Fitting a helical minibinder to MobC

A helical surface that mixes nonpolar side chains with amides and charges sets a binder two tasks: covering the hydrocarbon and accommodating the polar groups beside it. The site considered here, on the mobilization protein MobC from Bifidobacterium, was such a surface, and the binder was a 92-residue minibinder.

Target sequence: MASWKGNRSRPHRRSVTFTDEELRWLEDSRKIENQQRAATGLPTVGWMQFARQRLITSRRLWIAAPPGAKDLSSQISRIGNNINQIAHKVNLKNQADSADLRELQAELEEIKGCLKRMERDMRIGNEELSWRT

Starting binder sequence: MSDFDDLIAALRQLEEDEDDEDLQRMEQIKAEYEIIFARIEQILSSSSSSSSESSSDRAILLSLASELNSIFNQLPSIIRRYRRRQRRRHHH

Folding the sequences together gives this model.
């Protein structure tokens, strides 16, 4: 019965607190990612896996243009597809309600995040590429 | 004479102009998203009890989604251009 209980290969913890708005944004982001994962046949992710993936990949945004310029393109395509799915659901219902509008707001927050990353990458890349000799 | 040096300088100026245009377009897009977000907040707060909202809200949401997708169609080319420049780093 060896290390199955020892599958706590992640023994380190750090607590992070969020405002209600921050947590809602993160859970909405996970929901949107899981919709895309399901649509492409991938397993969904829970909170812990989602949080680890976002923290590990995002820490490289300030140093160099990460390989994530390709990932930014994928995220923007995913957001556009999610907006289309919201519009499609509203058309099927022949109605919209406050939940549909709140979902559209969540996609707008994702857009803001993507645009901020693109701008930061453009400015950081220019600073690193500036010629000094 | 250096026709090659003149060409390189012109290409650099073109790249700088494209970067400025792309940054400006991204700022415009962010401003448009904030306007759309505020319109949704207005709709949500004014419709605290309502009724006629489902049909009107449908038309508004579909128009906003179409507007957002139109804006989104500009982003892939912006991303592609700056990826090309960053990949060059300082070209050889």
């Amino acid at each position: 019965m060896a290390s199955w209980k020892g599958n706590r290969s992640r023994p380190h913890r750090r607590s992070v607190t969020f405002t209600d708005e921050e947590l809602r944004w993160l859970e909405d982001s996970r929901k949107i990612e899981n919709q895309q994962r399901a649509a492409t046949g991938l397993p969904t992710v829970g909170w812990m896996q989602f949080a680890r993936q976002r923290l590990i990949t995002s820490r490289r945004l300030w140093i160099a243009a990460p390989p994530g310029a390709k990932d930014l393109s994928s995220q923007i395509s995913r957001i556009g597809n999610n907006i289309n799915q919201i519009a499609h659901k509203v058309n099927l219902k022949n109605q919209a309600d406050s939940a549909d509008l709140r979902e559209l707001q969540a996609e707008l927050e994702e857009i803001k995040g993507c645009l901020k990353r693109m701008e930061r990458d453009m400015r950081i890349g220019n600073e690193e590429l500036s010629w000094r000799t | 004479m250096s026709d090659f040096d003149d060409l390189i300088a012109a290409l650099r100026q073109l790249e700088e102009d494209e970067d400025d245009e792309d940054l400006q377009r991204m700022e415009q897009i962010k401003a448009e998203y904030e306007i759309i977000f505020a319109r949704i907040e207005q709709i949500l707060s004014s419709s605290s009890s309502s009724s006629s909202e489902s049909s009107s809200d449908r038309a508004i949401l579909l128009s906003l989604a179409s507007e957002l997708n139109s804006i989104f169609n500009q982003l892939p080319s912006i991303i592609r251009r700056y990826r090309r420049r960053q990949r060059r780093r300082h070209h050889h």

The binder's first helix lay along target residues S98 to M122, while its second mainly faced S73 to N94. Each design was made from, and compared with, the best one so far, called the parent. All structures and binding effects were computed, not measured.

The first substitution was I29->F, at a first-helix isoleucine that packed against target L115. Predicted binding was weaker, and the complex could not be modelled with confidence. A rigid ring may have fitted poorly in the space left for isoleucine.

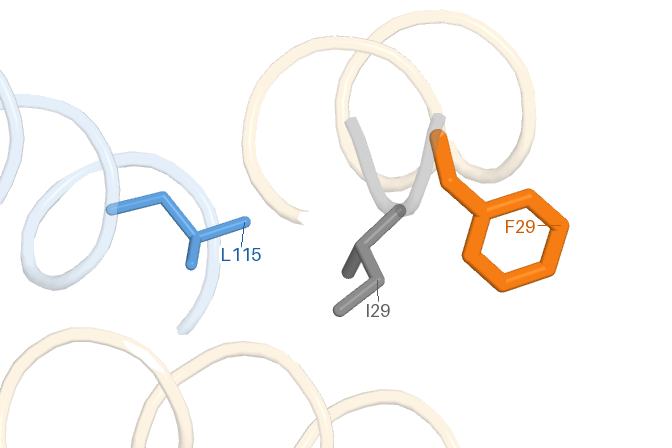
I29->F beside target L115, with the old side chain in gray, the new one in orange and target residues in blue. Each close-up shows one of several predicted models, with close polar atoms joined by dashes; a bond that most other predictions lack is treated as absent in the text.

R85->I replaced a second-helix arginine that had no persistent contact with MobC. The substitution was predicted to impair binding, and no reliable arrangement of the chains emerged. The contacts offered no explanation.

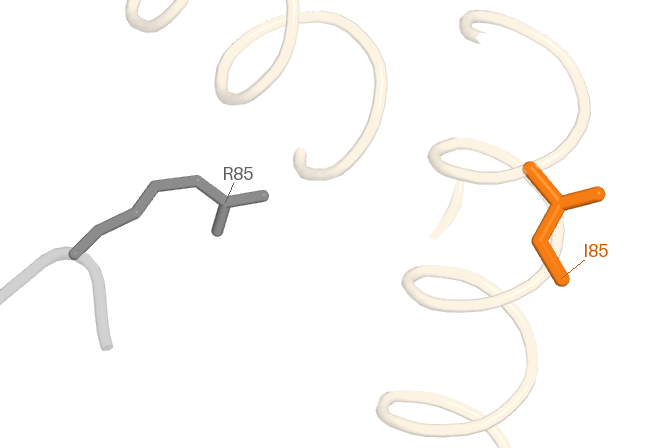
R85->I, with no target residue near enough to be drawn.

Binder M26 rested against target L115, M118, E119 and M122. With M26->L, predicted affinity was lower and the binder's placement was uncertain. In this parent, the fit may have depended on methionine's reach and flexibility.

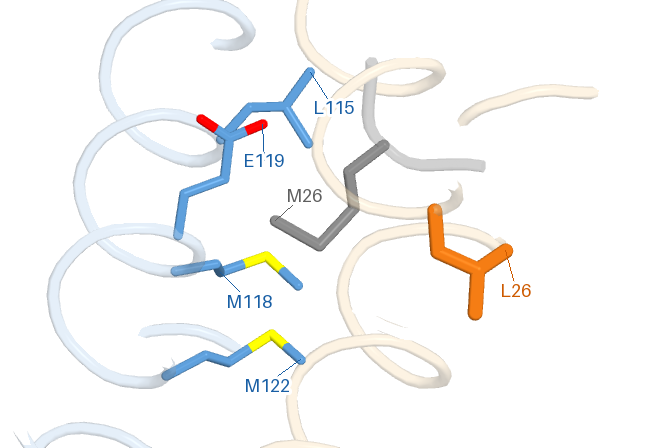
M26->L with target L115, M118, E119 and M122.

A65->P altered a second-helix alanine that only grazed target I83 and A87. Predicted binding weakened, leaving no dependable model of the complex. Proline lacks the amide hydrogen needed for helical hydrogen bonding, so it may have distorted the helix.

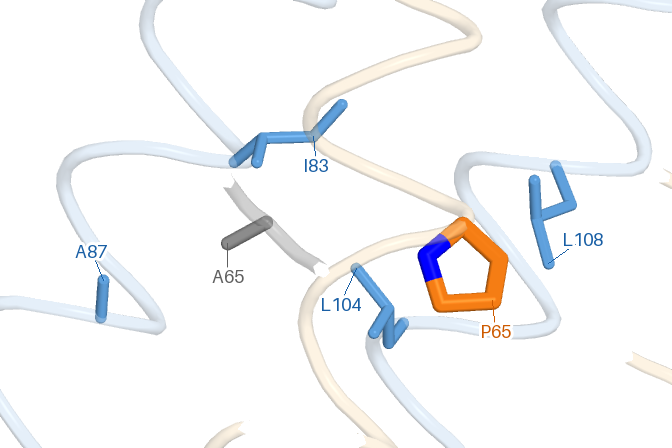
A65->P with target I83, A87, L104 and L108.

The next design combined L44->Q/N69->T/R89->F. Binder L44 packed against target S98, L101 and R102, N69 brushed N84, and R89 had no regular partner. The combination was predicted to impair binding and gave no trustworthy structure. Making L44 polar was a plausible cause, but the three effects could not be separated.

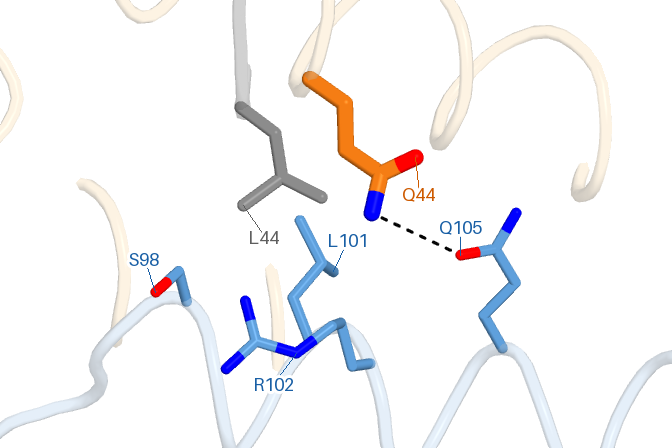
L44->Q with target S98, L101, R102 and Q105.

P76->Q replaced a proline in the second helix that made no lasting contact with the target. Predicted binding was stronger, and this design became the parent. The glutamine hydrogen-bonded to target S73, including its backbone, and to S77, and packed against I76. The binder shifted, bringing its L75 and I78 against target M118 while giving up some first-helix packing. An amide suited to the serines and a more regular helix probably both helped.

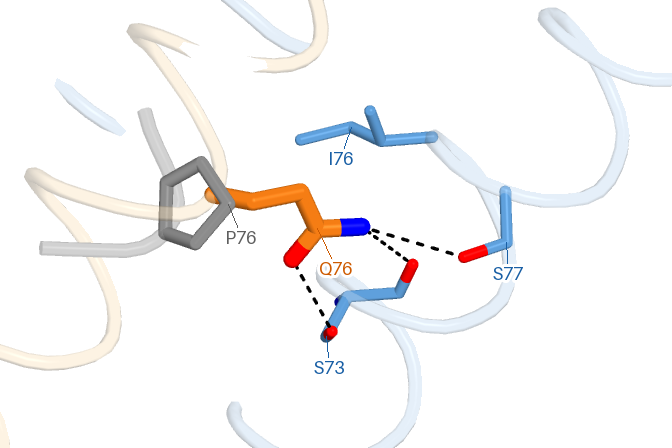
P76->Q with target S73, I76 and S77.

R88->E reversed the charge of a binder residue with no consistent target contact. Predicted affinity was essentially unchanged, and the parent was retained. The glutamate found no partner either, suggesting that charge mattered little here.

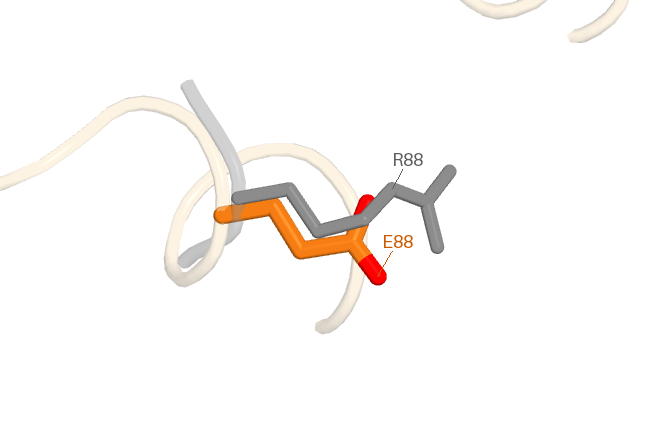
R88->E, with no target residue within drawing range.

In the parent, binder Y33 lay against target L108, I111, K112 and L115 and hydrogen-bonded to the backbone of L108. Y33->F removed only its hydroxyl. Predicted binding was much weaker, and the binder could no longer be placed reliably. The hydroxyl may have helped to locate the ring in this parent.

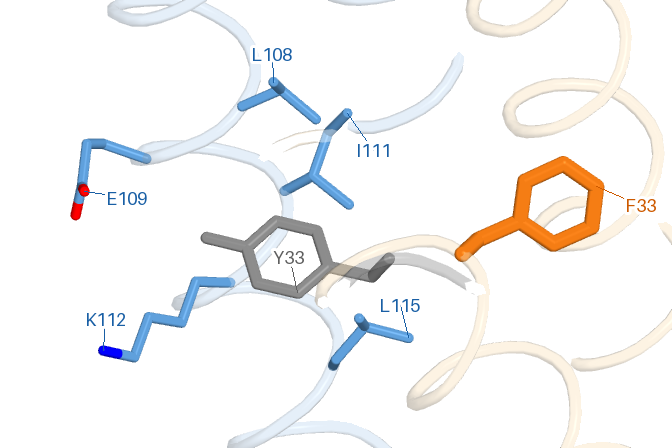
Y33->F with target L108, E109, I111, K112 and L115.

L75->A shortened a second-helix leucine lodged among target I76, L115 and M118. Predicted affinity fell sharply, with no credible model of the complex. A methyl group probably left a gap where leucine had bridged two target helices.

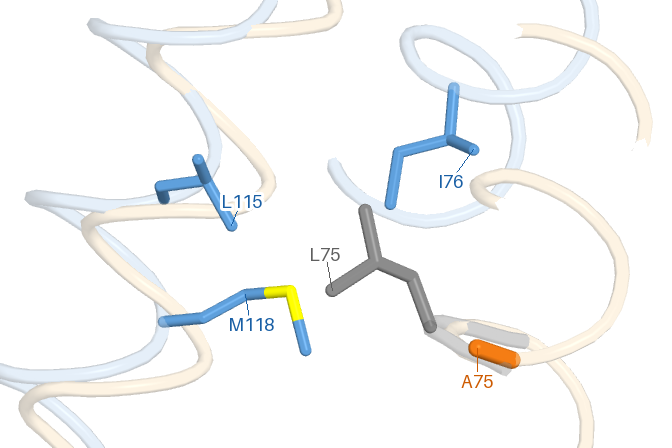
L75->A with target I76, L115 and M118.

Three substitutions came together in F4->Y/I78->V/Y82->G. Binder F4 had no stable target contact, I78 packed on M118 and M122, and Y82 touched M122 and hydrogen-bonded to the backbone of D121. The design was predicted to impair binding severely, and its structure was uncertain. Lost packing around the methionines, or glycine's tendency to loosen a helix, could have been responsible, though no substitution was tested alone.

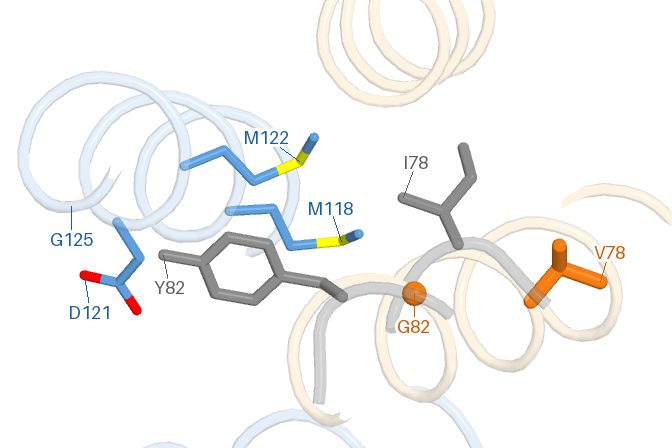
I78->V and Y82->G with target M118, D121, M122 and G125.

Y33->A removed both the ring that covered target L108, I111, K112 and L115 and the hydroxyl. Predicted binding was far weaker, and the chains found no convincing arrangement. Together with the phenylalanine result, this suggested that the position called for the complete tyrosine side chain.

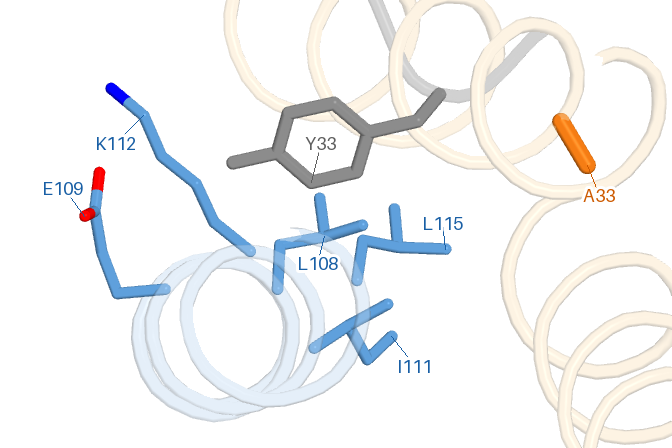
Y33->A with target L108, E109, I111, K112 and L115.

F37->E introduced a charge in the first helix, where phenylalanine had packed against target Q105, L108 and E109. Predicted affinity was higher, and the substitution was carried forward along with Q76. The glutamate still touched L108 and formed a salt bridge with target K112. That pairing apparently outweighed the nearby like charge of E109 and the loss of a salt bridge between binder K30 and target E119. This largely polar patch seemed to suit a carboxylate better than a ring.

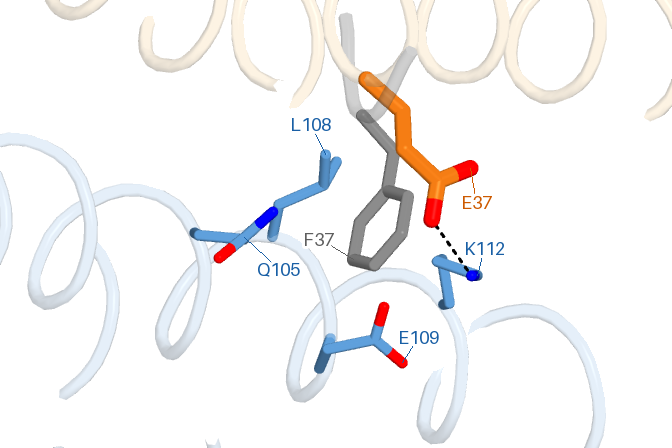
F37->E with target Q105, L108, E109 and K112.

L75->F enlarged the binder leucine, which now packed against target I76 and L115. Predicted binding was weaker. The ring kept those neighbors and reached C114 and M118, but binder L68 lost contact with target L108. Since alanine had also fared badly, the space seemed to favor a side chain of leucine's size, with extra bulk perhaps disturbing adjacent packing.

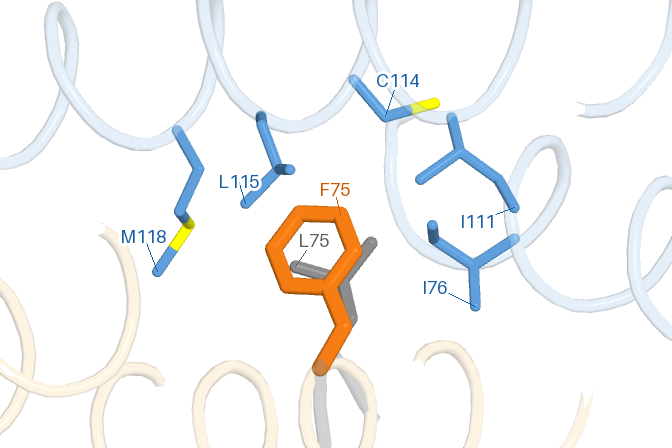
L75->F with target I76, I111, C114, L115 and M118.

Binder I40, packed against target L101 and Q105, was changed by I40->Y. This was predicted to impair binding. The tyrosine added contacts with L104 and L108 and a hydrogen bond to the backbone of L101, but the binder shifted. Although Y33 regained its backbone hydrogen bond, binder L23, I29 and E37 lost packing against target E119, L115 and L108, respectively. The local gains probably came at the expense of the fit along the helix.

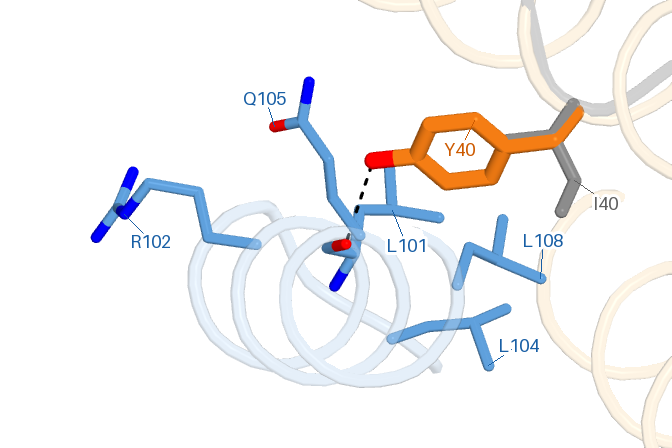
I40->Y with target L101, R102, L104, Q105 and L108.

D57->N/F72->L/Q86->V changed three second-helix residues. Binder D57 packed on target A96, F72 lay against I76 and G80, and Q86 had no steady partner. Predicted binding was stronger, making this the new parent. Binder L72 packed among target I76, I79 and I111, whereas N57 barely reached A96 and L101, and V86 made no persistent contact. Elsewhere, binder S54 formed a backbone-to-backbone hydrogen bond with target A96. Leucine may have nested better among the isoleucines, and removing the aspartate may have eased the approach to A96, but the gain could not be assigned to one substitution.

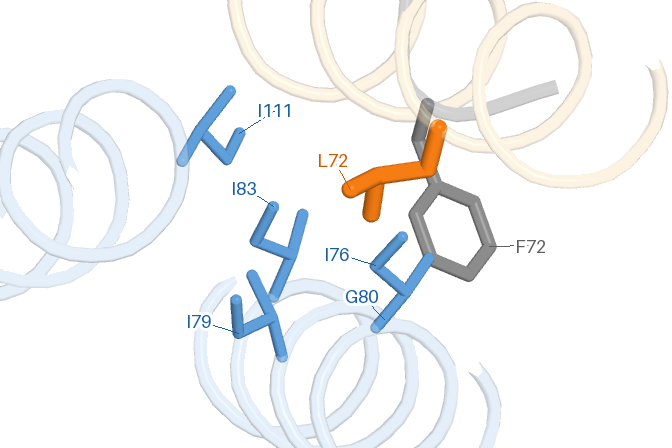
F72->L with target I76, I79, G80, I83 and I111.

S54->P replaced the binder serine whose backbone bonded to target A96. Predicted affinity stayed about the same, so the parent was kept. The binder moved somewhat, but proline preserved the hydrogen bond and packed against Q95. A bond made through the backbone carbonyl would be expected to tolerate this exchange.

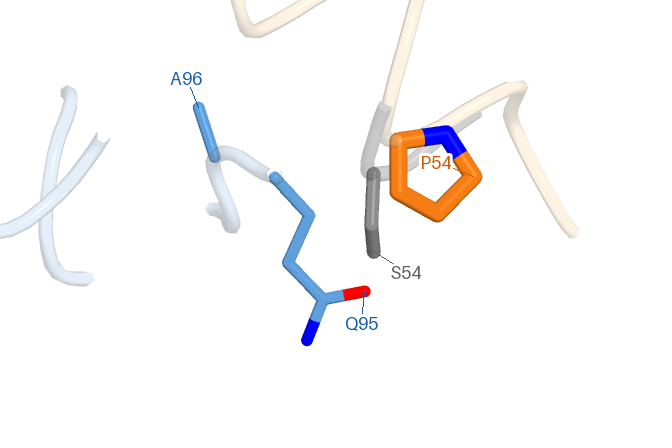
S54->P with target Q95 and A96.

M26->L was tried again in the current parent, where the methionine touched target L115, M118, E119 and M122. Predicted binding was little changed, and the substitution was not adopted. Leucine kept all of these neighbors except M122. The same substitution had been harmful in the starting design, so the improved interface elsewhere may have made that contact dispensable.

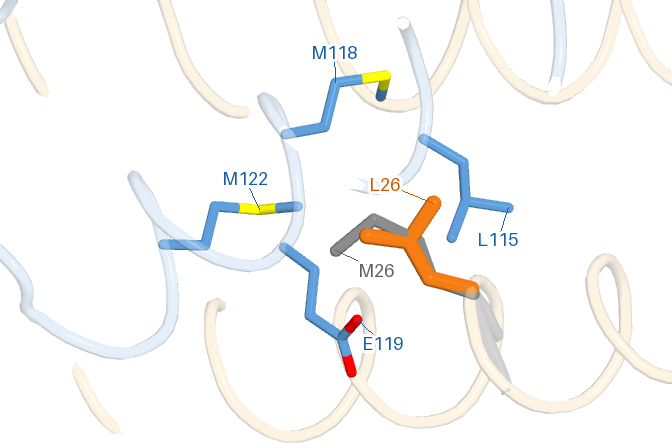
M26->L in the later parent, with target L115, M118, E119 and M122.

The best design overall therefore carried F37->E/D57->N/F72->L/P76->Q/Q86->V. Its predicted binding was much stronger than that of the starting design, and its interface was modelled with confidence.

Final binder sequence: MSDFDDLIAALRQLEEDEDDEDLQRMEQIKAEYEIIEARIEQILSSSSSSSSESSSNRAILLSLASELNSILNQLQSIIRRYRRRVRRRHHH

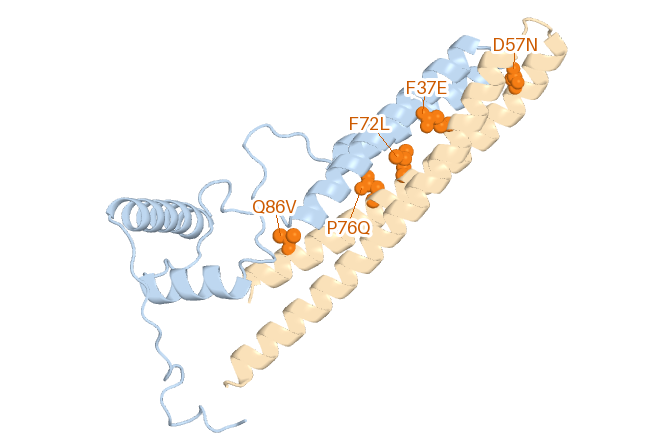
The final complex, with the target in pale blue, the binder in pale orange and side chains that differ from the start as orange spheres.

The predictions favored a well-fitted nonpolar core on this target. On the binder's first helix, M26, I29, Y33, I40 and L44 covered the stretch from target L101 to M122. Tyrosine was preferred at 33, although its hydrogen bond did not persist in the final model. On the second helix, L72 and L75 met the target's isoleucines, while L75, I78 and Y82 covered M118 and M122. Leucine outperformed both a smaller and a larger side chain at 75, whereas the support for leucine at 72 came only from a combined design.

Around this core, the predictions favored polar groups with specific partners: glutamine at binder position 76 for target S73 and S77, and glutamate at 37 for target K112. The final model also paired binder R58 with target N91 and N94, though that arginine was never varied. The changes to avoid were aromatic rings in place of the aliphatic residues at 29, 40 and 75, truncation at 33 or 75, and proline at 65 or 76, even though it was tolerated at 54. Additional contacts around one side chain did not raise predicted affinity when neighboring packing was lost.